# Nanobody variants against an integron gene cassette protein

Target, an integron gene cassette protein: MNMQLLQDIVEREFPDIISSTVLGEVNELRIFLNDGSFMDVWLSLKLNGRYSYHWERRALDNTVYRHDNAPHLKWQSVSTFPKHYHDGSEGNVTASYISDDPEMAVREFLLFVRETVTLRNE

Starting nanobody, numbered sequentially along the chain: QVQLVESGGALVQPGGSLRLSCAASGFTLGGYSVRWYRQAPGKEREWVAGILMFLGAPSYEDSVKGRFTISRDDARNTVYLQMNSLKPEDTAVYYCAAVDLWESTTVREYAYWGQGTQVTVSS

Predicted complex (target, then binder):
């Protein structure tokens, strides 16, 4: 997996919401956003197709948003299991329709960030 | 060619309900952010609710949370706004817009807008 490709994509396509990015050593990308929040992108090196896309806002408004496909049994009733979405808090879990392709998924989630930040500031 | 059409606006009493529709023709809503705005006479247009069609992720302005629900019907290429517990302050022309977020935020001029539907809440 090419995390530097993801880094290049997000910096090129989302300069309006991104302040900086940092590559992590364990196949991680942190995307710092202009509002002081951040997104962590993680793709497993060992478990092919396992991911987490996490938008951290607890310091701003006490919310988190995350798409991941870790198959925790407590979420087995979610219609898209093992894919699930933490919508605003860890305990509020719904279906996840995010792409399984990391290049598309990162774009899709950053579009969600752009929409959310734009509408809250209008 | 390309068209968004709102419908469902009516006169209702306080506490009543309405369902607004936003139907698209000439393009598919699935790649868009679909937003509802409203404008009362003499006031600025304000955002009410939105949904990212490709993620199914709805959001709401604080004053309508719990009363309004946005939903989609992909087969009919339509978005609905269910409005419950209506108040006189909800009186406005309601507009839907389809915004292509794959462009930068400066390209709002590429949005498609409907012509609006009147909602009047009065006893």
């Amino acid at each position: 997996m090419n995390m530097q490709l993801l880094q290049d994509i997000v910096e090129r396509e989302f300069p309006d919401i991104i302040s900086s990015t940092v590559l992590g050593e364990v196949n991680e990308l942190r995307i710092f956003l202009n509002d002081g929040s951040f997104m962590d992108v993680w793709l497993s090196l060992k478990l092919n197709g396992r991911y987490s896309y996490h938008w951290e806002r607890r310091a701003l408004d006490n919310t988190v948003y995350r798409h991941d496909n870790a198959p925790h049994l407590k979420w087995q009733s979610v219609s898209t299991f093992p894919k699930h979405y933490h919508d605003g808090s860890e305990g509020n879990v719904t279906a996840s329709y995010i792409s399984d392709d990391p290049e598309m998924a990162v774009r899709e989630f950053l579009l969600f960030v752009r929409e959310t930040v734009t509408l809250r500031n209008e | 060619q390309v068209q968004l059409v709102e419908s469902g606006g009516a006169l209702v009493q306080p506490g009543g309900s309405l369902r607004l529709s936003c139907a698209a023709s000439g393009f598919t809503l699935g790649g868009y952010s679909v937003r509802w705005y409203r404008q009362a006479p003499g006031k600025e247009r304000e955002w009410v609710a939105g949904i990212l069609m490709f993620l199914g992720a709805p959001s709401y302005e604080d004053s309508v949370k719990g009363r309004f629900t946005i939903s989609r019907d992909d087969a009919r290429n339509t978005v609905y706004l269910q409005m419950n517990s209506l108040k006189p302050e909800d009186t406005a022309v309601y507009y839907c817009a389809a915004v292509d977020l794959w462009e930068s935020t400066t390209v709002r001029e590429y949005a498609y807008w409907g012509q609006g539907t009147q909602v009047t809440v009065s006893s």

Every structure here is modeled, and every binding outcome is predicted from the modeled interface rather than measured.

1. Where p.Leu101Tyr is made in CDR3, the binder's predicted affinity slips. In the starting design, Leu101 rests against target Glu115 and makes a backbone hydrogen bond with target Arg114, both helical residues. Tyrosine brings a longer, more rigid side chain with a polar tip. The mutant cannot be placed reliably on the target, so a poor fit of the ring is only an inference. The starting design remains the baseline.

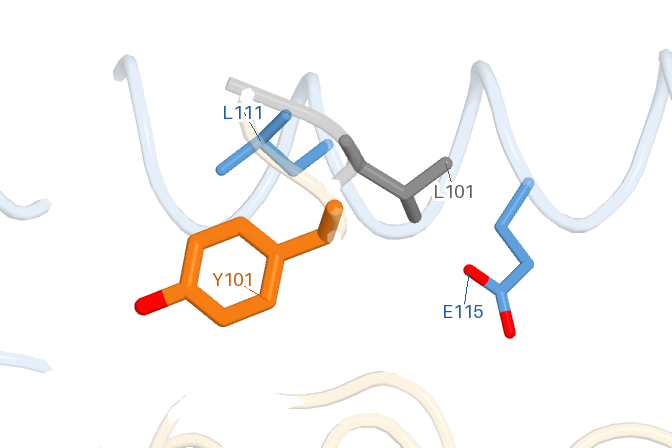
Binder p.Leu101Tyr with target Leu111 and Glu115, showing the old side chain in gray, the new one in orange and target residues in blue. Only one of the repeated predictions is pictured each time, with dashes for its possible hydrogen bonds; a bond that most other predictions lack is treated as absent in the text.

2. The p.Trp102Gln mutant, also in CDR3, shows far poorer predicted binding. The tryptophan lies across target Met104, Arg107 and Leu111, where a broad indole suits the hydrophobic side chains and the aliphatic stem of the arginine. Glutamine is smaller and polar, and presumably cannot cover that surface, though there is no dependable model of its contacts. Trp102 stays.

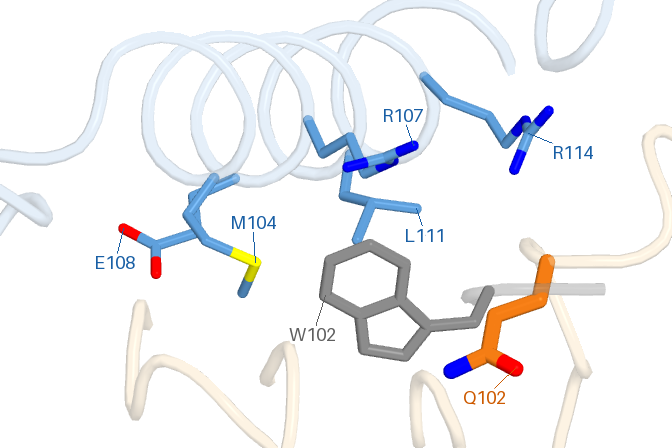
Binder p.Trp102Gln with target Met104, Arg107, Glu108, Leu111 and Arg114.

3. What is modeled here is p.Ala57Ile in CDR2, and it appears to enhance binding greatly. Alanine's methyl group touches only target Phe112. Isoleucine keeps that contact and extends to target Tyr85 on a strand, probably burying aromatic surface that alanine leaves uncovered. This mutant becomes the baseline.

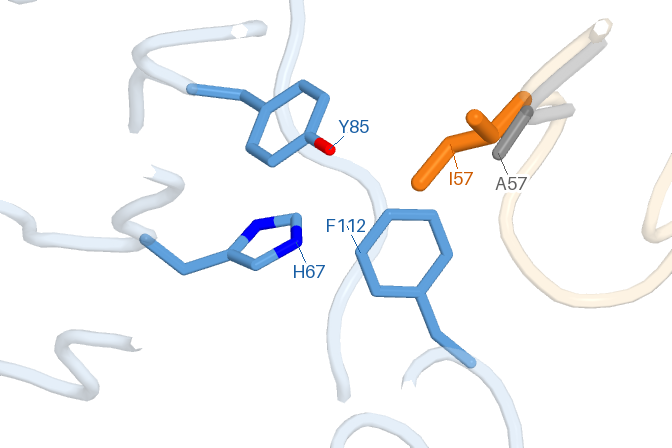
Binder p.Ala57Ile with target His67, Tyr85 and Phe112.

4. After p.Leu101Trp, the binder is expected to show a large loss in affinity relative to the baseline. With Ile57 in place, binder Leu101 sits against target Leu111 and Glu115. The tryptophan mutant finds no convincing binding orientation. As with tyrosine, a bulky ring may be hard to accommodate against this helix, and leucine is retained.

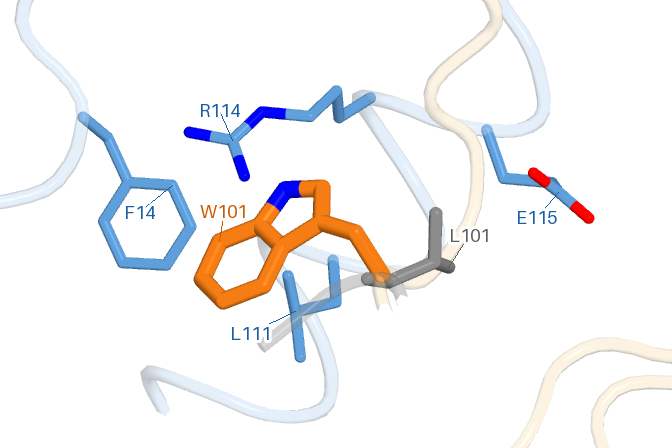
Binder p.Leu101Trp, laid onto the earlier design's pose, with target Phe14, Leu111, Arg114 and Glu115.

5. In terms of predicted binding, p.Leu101Tyr, now made alongside Ile57, leaves the binder far inferior to the baseline. It removes the leucine that meets target Leu111 and Glu115, and again the complex is too uncertain to show what tyrosine does instead. The better CDR2 evidently does not make this ring acceptable in CDR3, so the substitution is dropped.

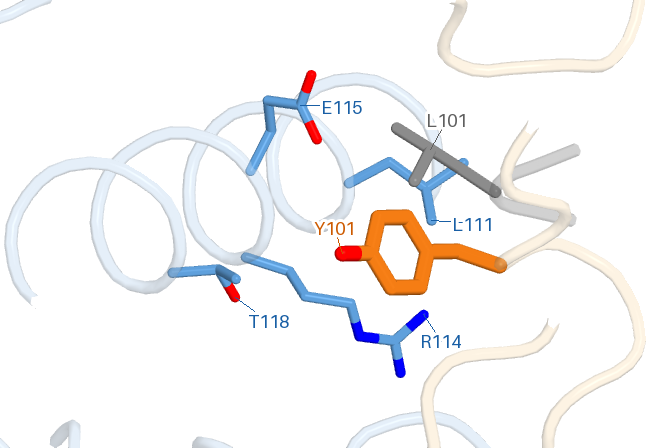
Binder p.Leu101Tyr with target Leu111, Arg114, Glu115 and Thr118.

6. A change is made to CDR2: p.Gly56Asn. The computed outcome for binding is an improvement. Glycine has no persistent contact with the target, whereas asparagine leans against target Tyr97 in a loop. An amide can lie against an aromatic ring while staying partly solvated, which may explain the benefit. Asn56 joins Ile57 in the baseline.

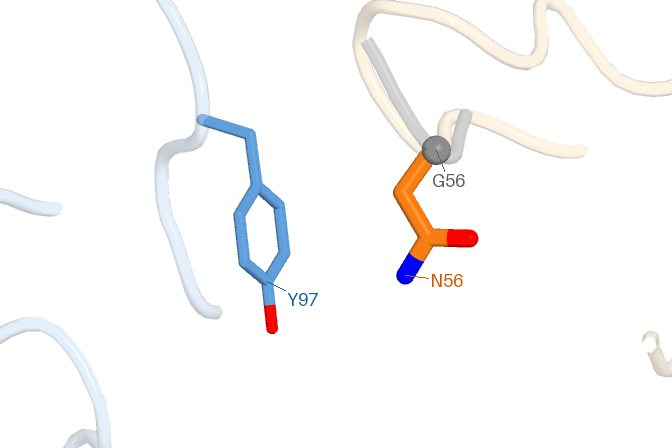
Binder p.Gly56Asn with target Tyr97.

7. Where p.Ile57Thr is made, predicted affinity falls. Threonine still touches target Tyr85 and Phe112, and binder Leu52 even picks up a contact with target Glu115, so the contacts alone do not explain the decline. Threonine shares isoleucine's beta branch but is shorter and carries a hydroxyl, so it probably offers these rings less hydrophobic surface. Ile57 is kept.

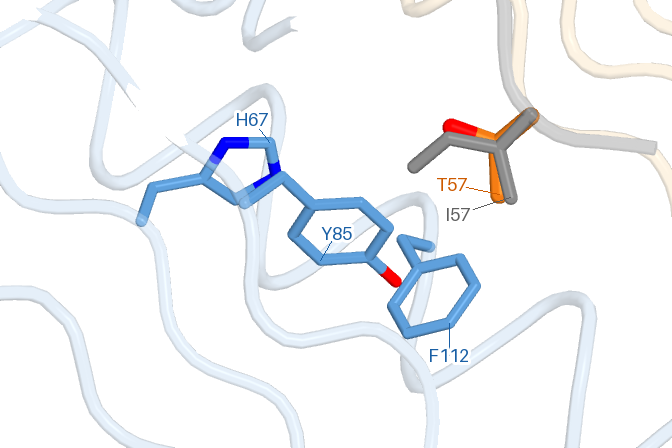
Binder p.Ile57Thr with target His67, Tyr85 and Phe112.

8. The p.Leu52Ile mutant, in CDR2, shows much better modeled binding. In the baseline, leucine contacts only target Phe112, while isoleucine reaches target Glu115 as well. Elsewhere, binder Ser104 gains a backbone hydrogen bond with target Arg114, and binder Phe54 loses touch with target Leu111. Since the side chains are isomers, the gain likely comes from shape, with the relocated branch letting the loops settle differently on the helix. Ile52 is carried forward.

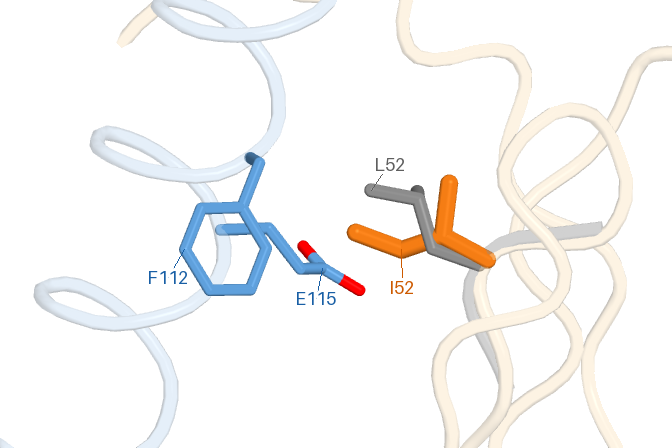
Binder p.Leu52Ile with target Phe112 and Glu115.

9. Modeled in this case is p.Thr106Asp in CDR3, and it appears to impair binding. Threonine lies against target Asp16 in a loop, but aspartate holds no lasting target contact, plausibly because the carboxylates repel each other. The hydrogen bond from binder Ser104 to target Arg114 also disappears, although binder Phe54 regains target Leu111. The baseline keeps Thr106.

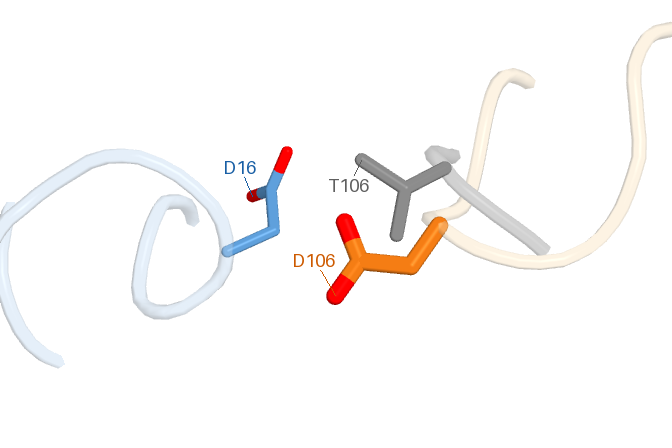
Binder p.Thr106Asp with target Asp16.

10. After p.Leu101Val, the binder is predicted to suffer a large drop in affinity. The shorter valine still meets target Leu111 but no longer reaches target Glu115, and binder Ser104 loses its hydrogen bond with target Arg114. Taken with the aromatic mutants, this suggests a narrow tolerance for size and shape at binder position 101, where leucine stays.

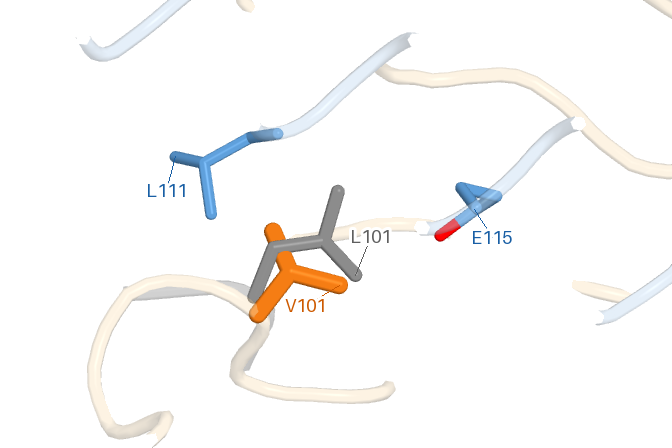
Binder p.Leu101Val with target Leu111 and Glu115.

11. For binding the target, p.Ile57Phe is expected to make the binder much worse than the baseline. Phenylalanine keeps target Tyr85 and Phe112 and adds target Asp87, a poor partner for a nonpolar ring. Binder Phe54 recovers target Leu111, but binder Leu55 parts from target Ile98 and binder Trp102 from target Glu108. The ring may be large enough to shift the whole interface, and it is not retained.

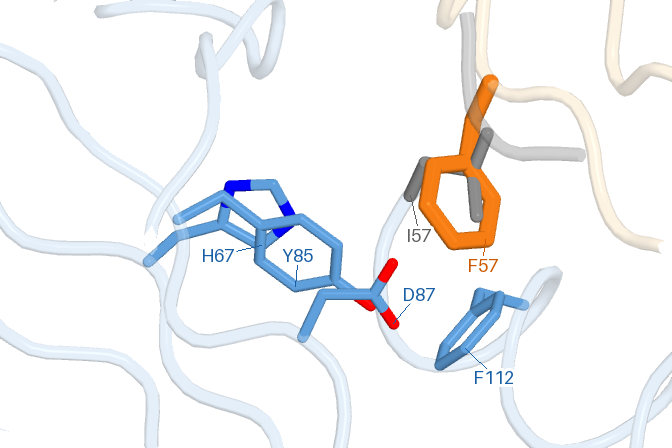
Binder p.Ile57Phe with target His67, Tyr85, Asp87 and Phe112.

12. A substitution is made in CDR1: p.Ser33Arg. The predicted result is a steep decline in binding. Serine forms a hydrogen bond with target Glu115, which already has a salt bridge with binder Arg35. Another arginine could in principle pair with that carboxylate, but it may be too long for the space and repelled by Arg35. No trustworthy pose is available to check this. Ser33 remains.

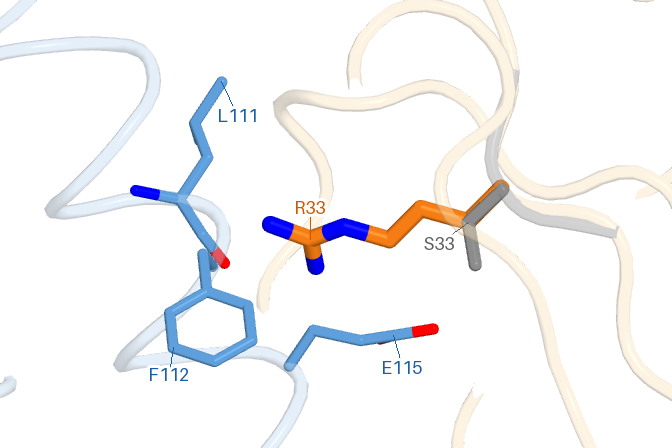
Binder p.Ser33Arg, laid onto the earlier design's pose, with target Leu111, Phe112 and Glu115.

13. Where p.Ile52Met is made, computed affinity drops sharply. Methionine preserves the contacts with target Phe112 and Glu115 and adds target Leu111, which binder Phe54 also touches again. The contacts therefore give no clear reason for the loss. Because leucine also fares worse than isoleucine here, a compact beta-branched shape may matter more than reach. The baseline is unchanged.

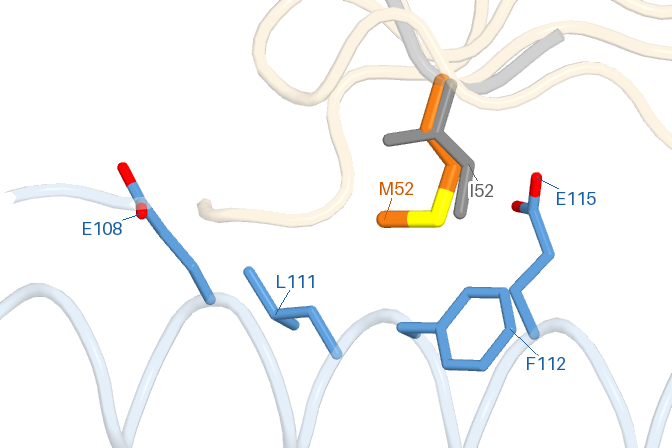
Binder p.Ile52Met with target Glu108, Leu111, Phe112 and Glu115.

14. The p.Leu55Val mutant, in CDR2, shows weaker predicted binding. Leucine spans from target Glu108 on the helix to target Ile98 in a loop. Valine keeps only Glu108, apparently being too short to reach the hydrophobic partner. Binder Phe54 returns to target Leu111 without making up the difference, so Leu55 is kept.

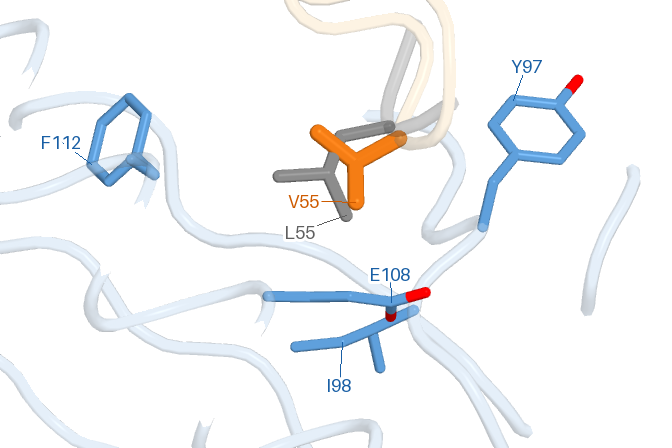
Binder p.Leu55Val with target Tyr97, Ile98, Glu108 and Phe112.

15. The substitution modeled here is p.Arg35Lys in CDR1, and it appears to weaken binding severely. Arginine forms a salt bridge with target Glu115 and also lies against target Leu119. Lysine preserves the salt bridge but loses Leu119, and the hydrogen bond between binder Ser104 and target Arg114 goes too. Charge alone thus seems insufficient, and arginine's length and flat guanidinium group probably help seat the binder. Arg35 stays.

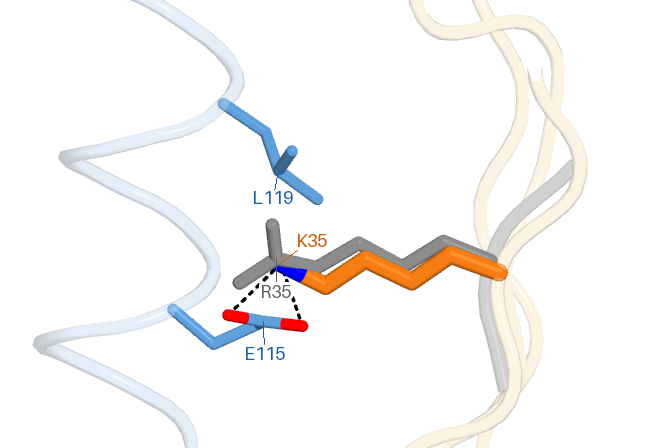
Binder p.Arg35Lys with target Glu115 and Leu119.

The best design of the series carries p.Leu52Ile, p.Gly56Asn and p.Ala57Ile, all in CDR2. It is predicted to bind far better than the starting nanobody, and its interface is modeled with confidence.

Its sequence: QVQLVESGGALVQPGGSLRLSCAASGFTLGGYSVRWYRQAPGKEREWVAGIIMFLNIPSYEDSVKGRFTISRDDARNTVYLQMNSLKPEDTAVYYCAAVDLWESTTVREYAYWGQGTQVTVSS

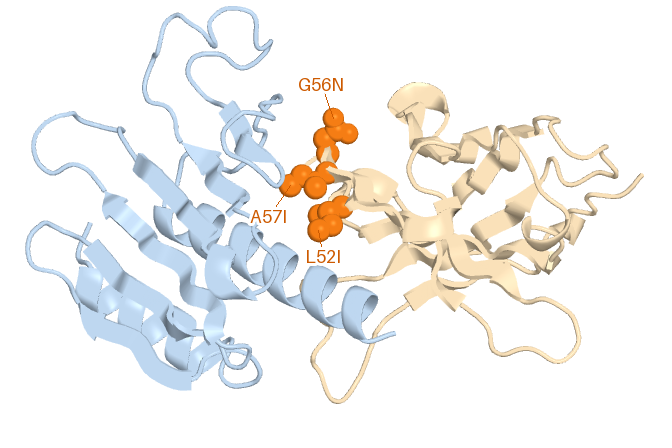
The whole final complex, with the target in pale blue, the binder in pale orange and the side chains that differ from the start as orange spheres.

The predictions favor a binder that fits closely along the target's helical surface from Met104 to Leu119 and reaches the neighboring strand and loops. In CDR2, that means isoleucine at 52 against target Phe112 and Glu115, leucine at 55 reaching target Ile98, asparagine at 56 beside target Tyr97, and a medium-sized aliphatic residue, isoleucine, at 57 against target Tyr85 and Phe112. In CDR1, the small hydrogen-bonding Ser33 and the long, cationic Arg35 engage target Glu115. In CDR3, they favor leucine at 101, a broad indole at 102 over target Met104, Arg107, Glu108 and Leu111, and neutral threonine at 106. Binder Trp47, Phe54 and Ser104 contact target Leu119, Glu108 and Arg114, respectively, but their side-chain preferences are untested.

The predictions disfavor aromatic rings at binder positions 57 and 101, shorter side chains at 55, 57, 101 and 102, arginine at 33, and an acid facing target Asp16. Even conservative exchanges, such as lysine at 35 or leucine or methionine at 52, carry a large predicted cost, so side-chain shape appears to matter more to this target than simply adding contacts.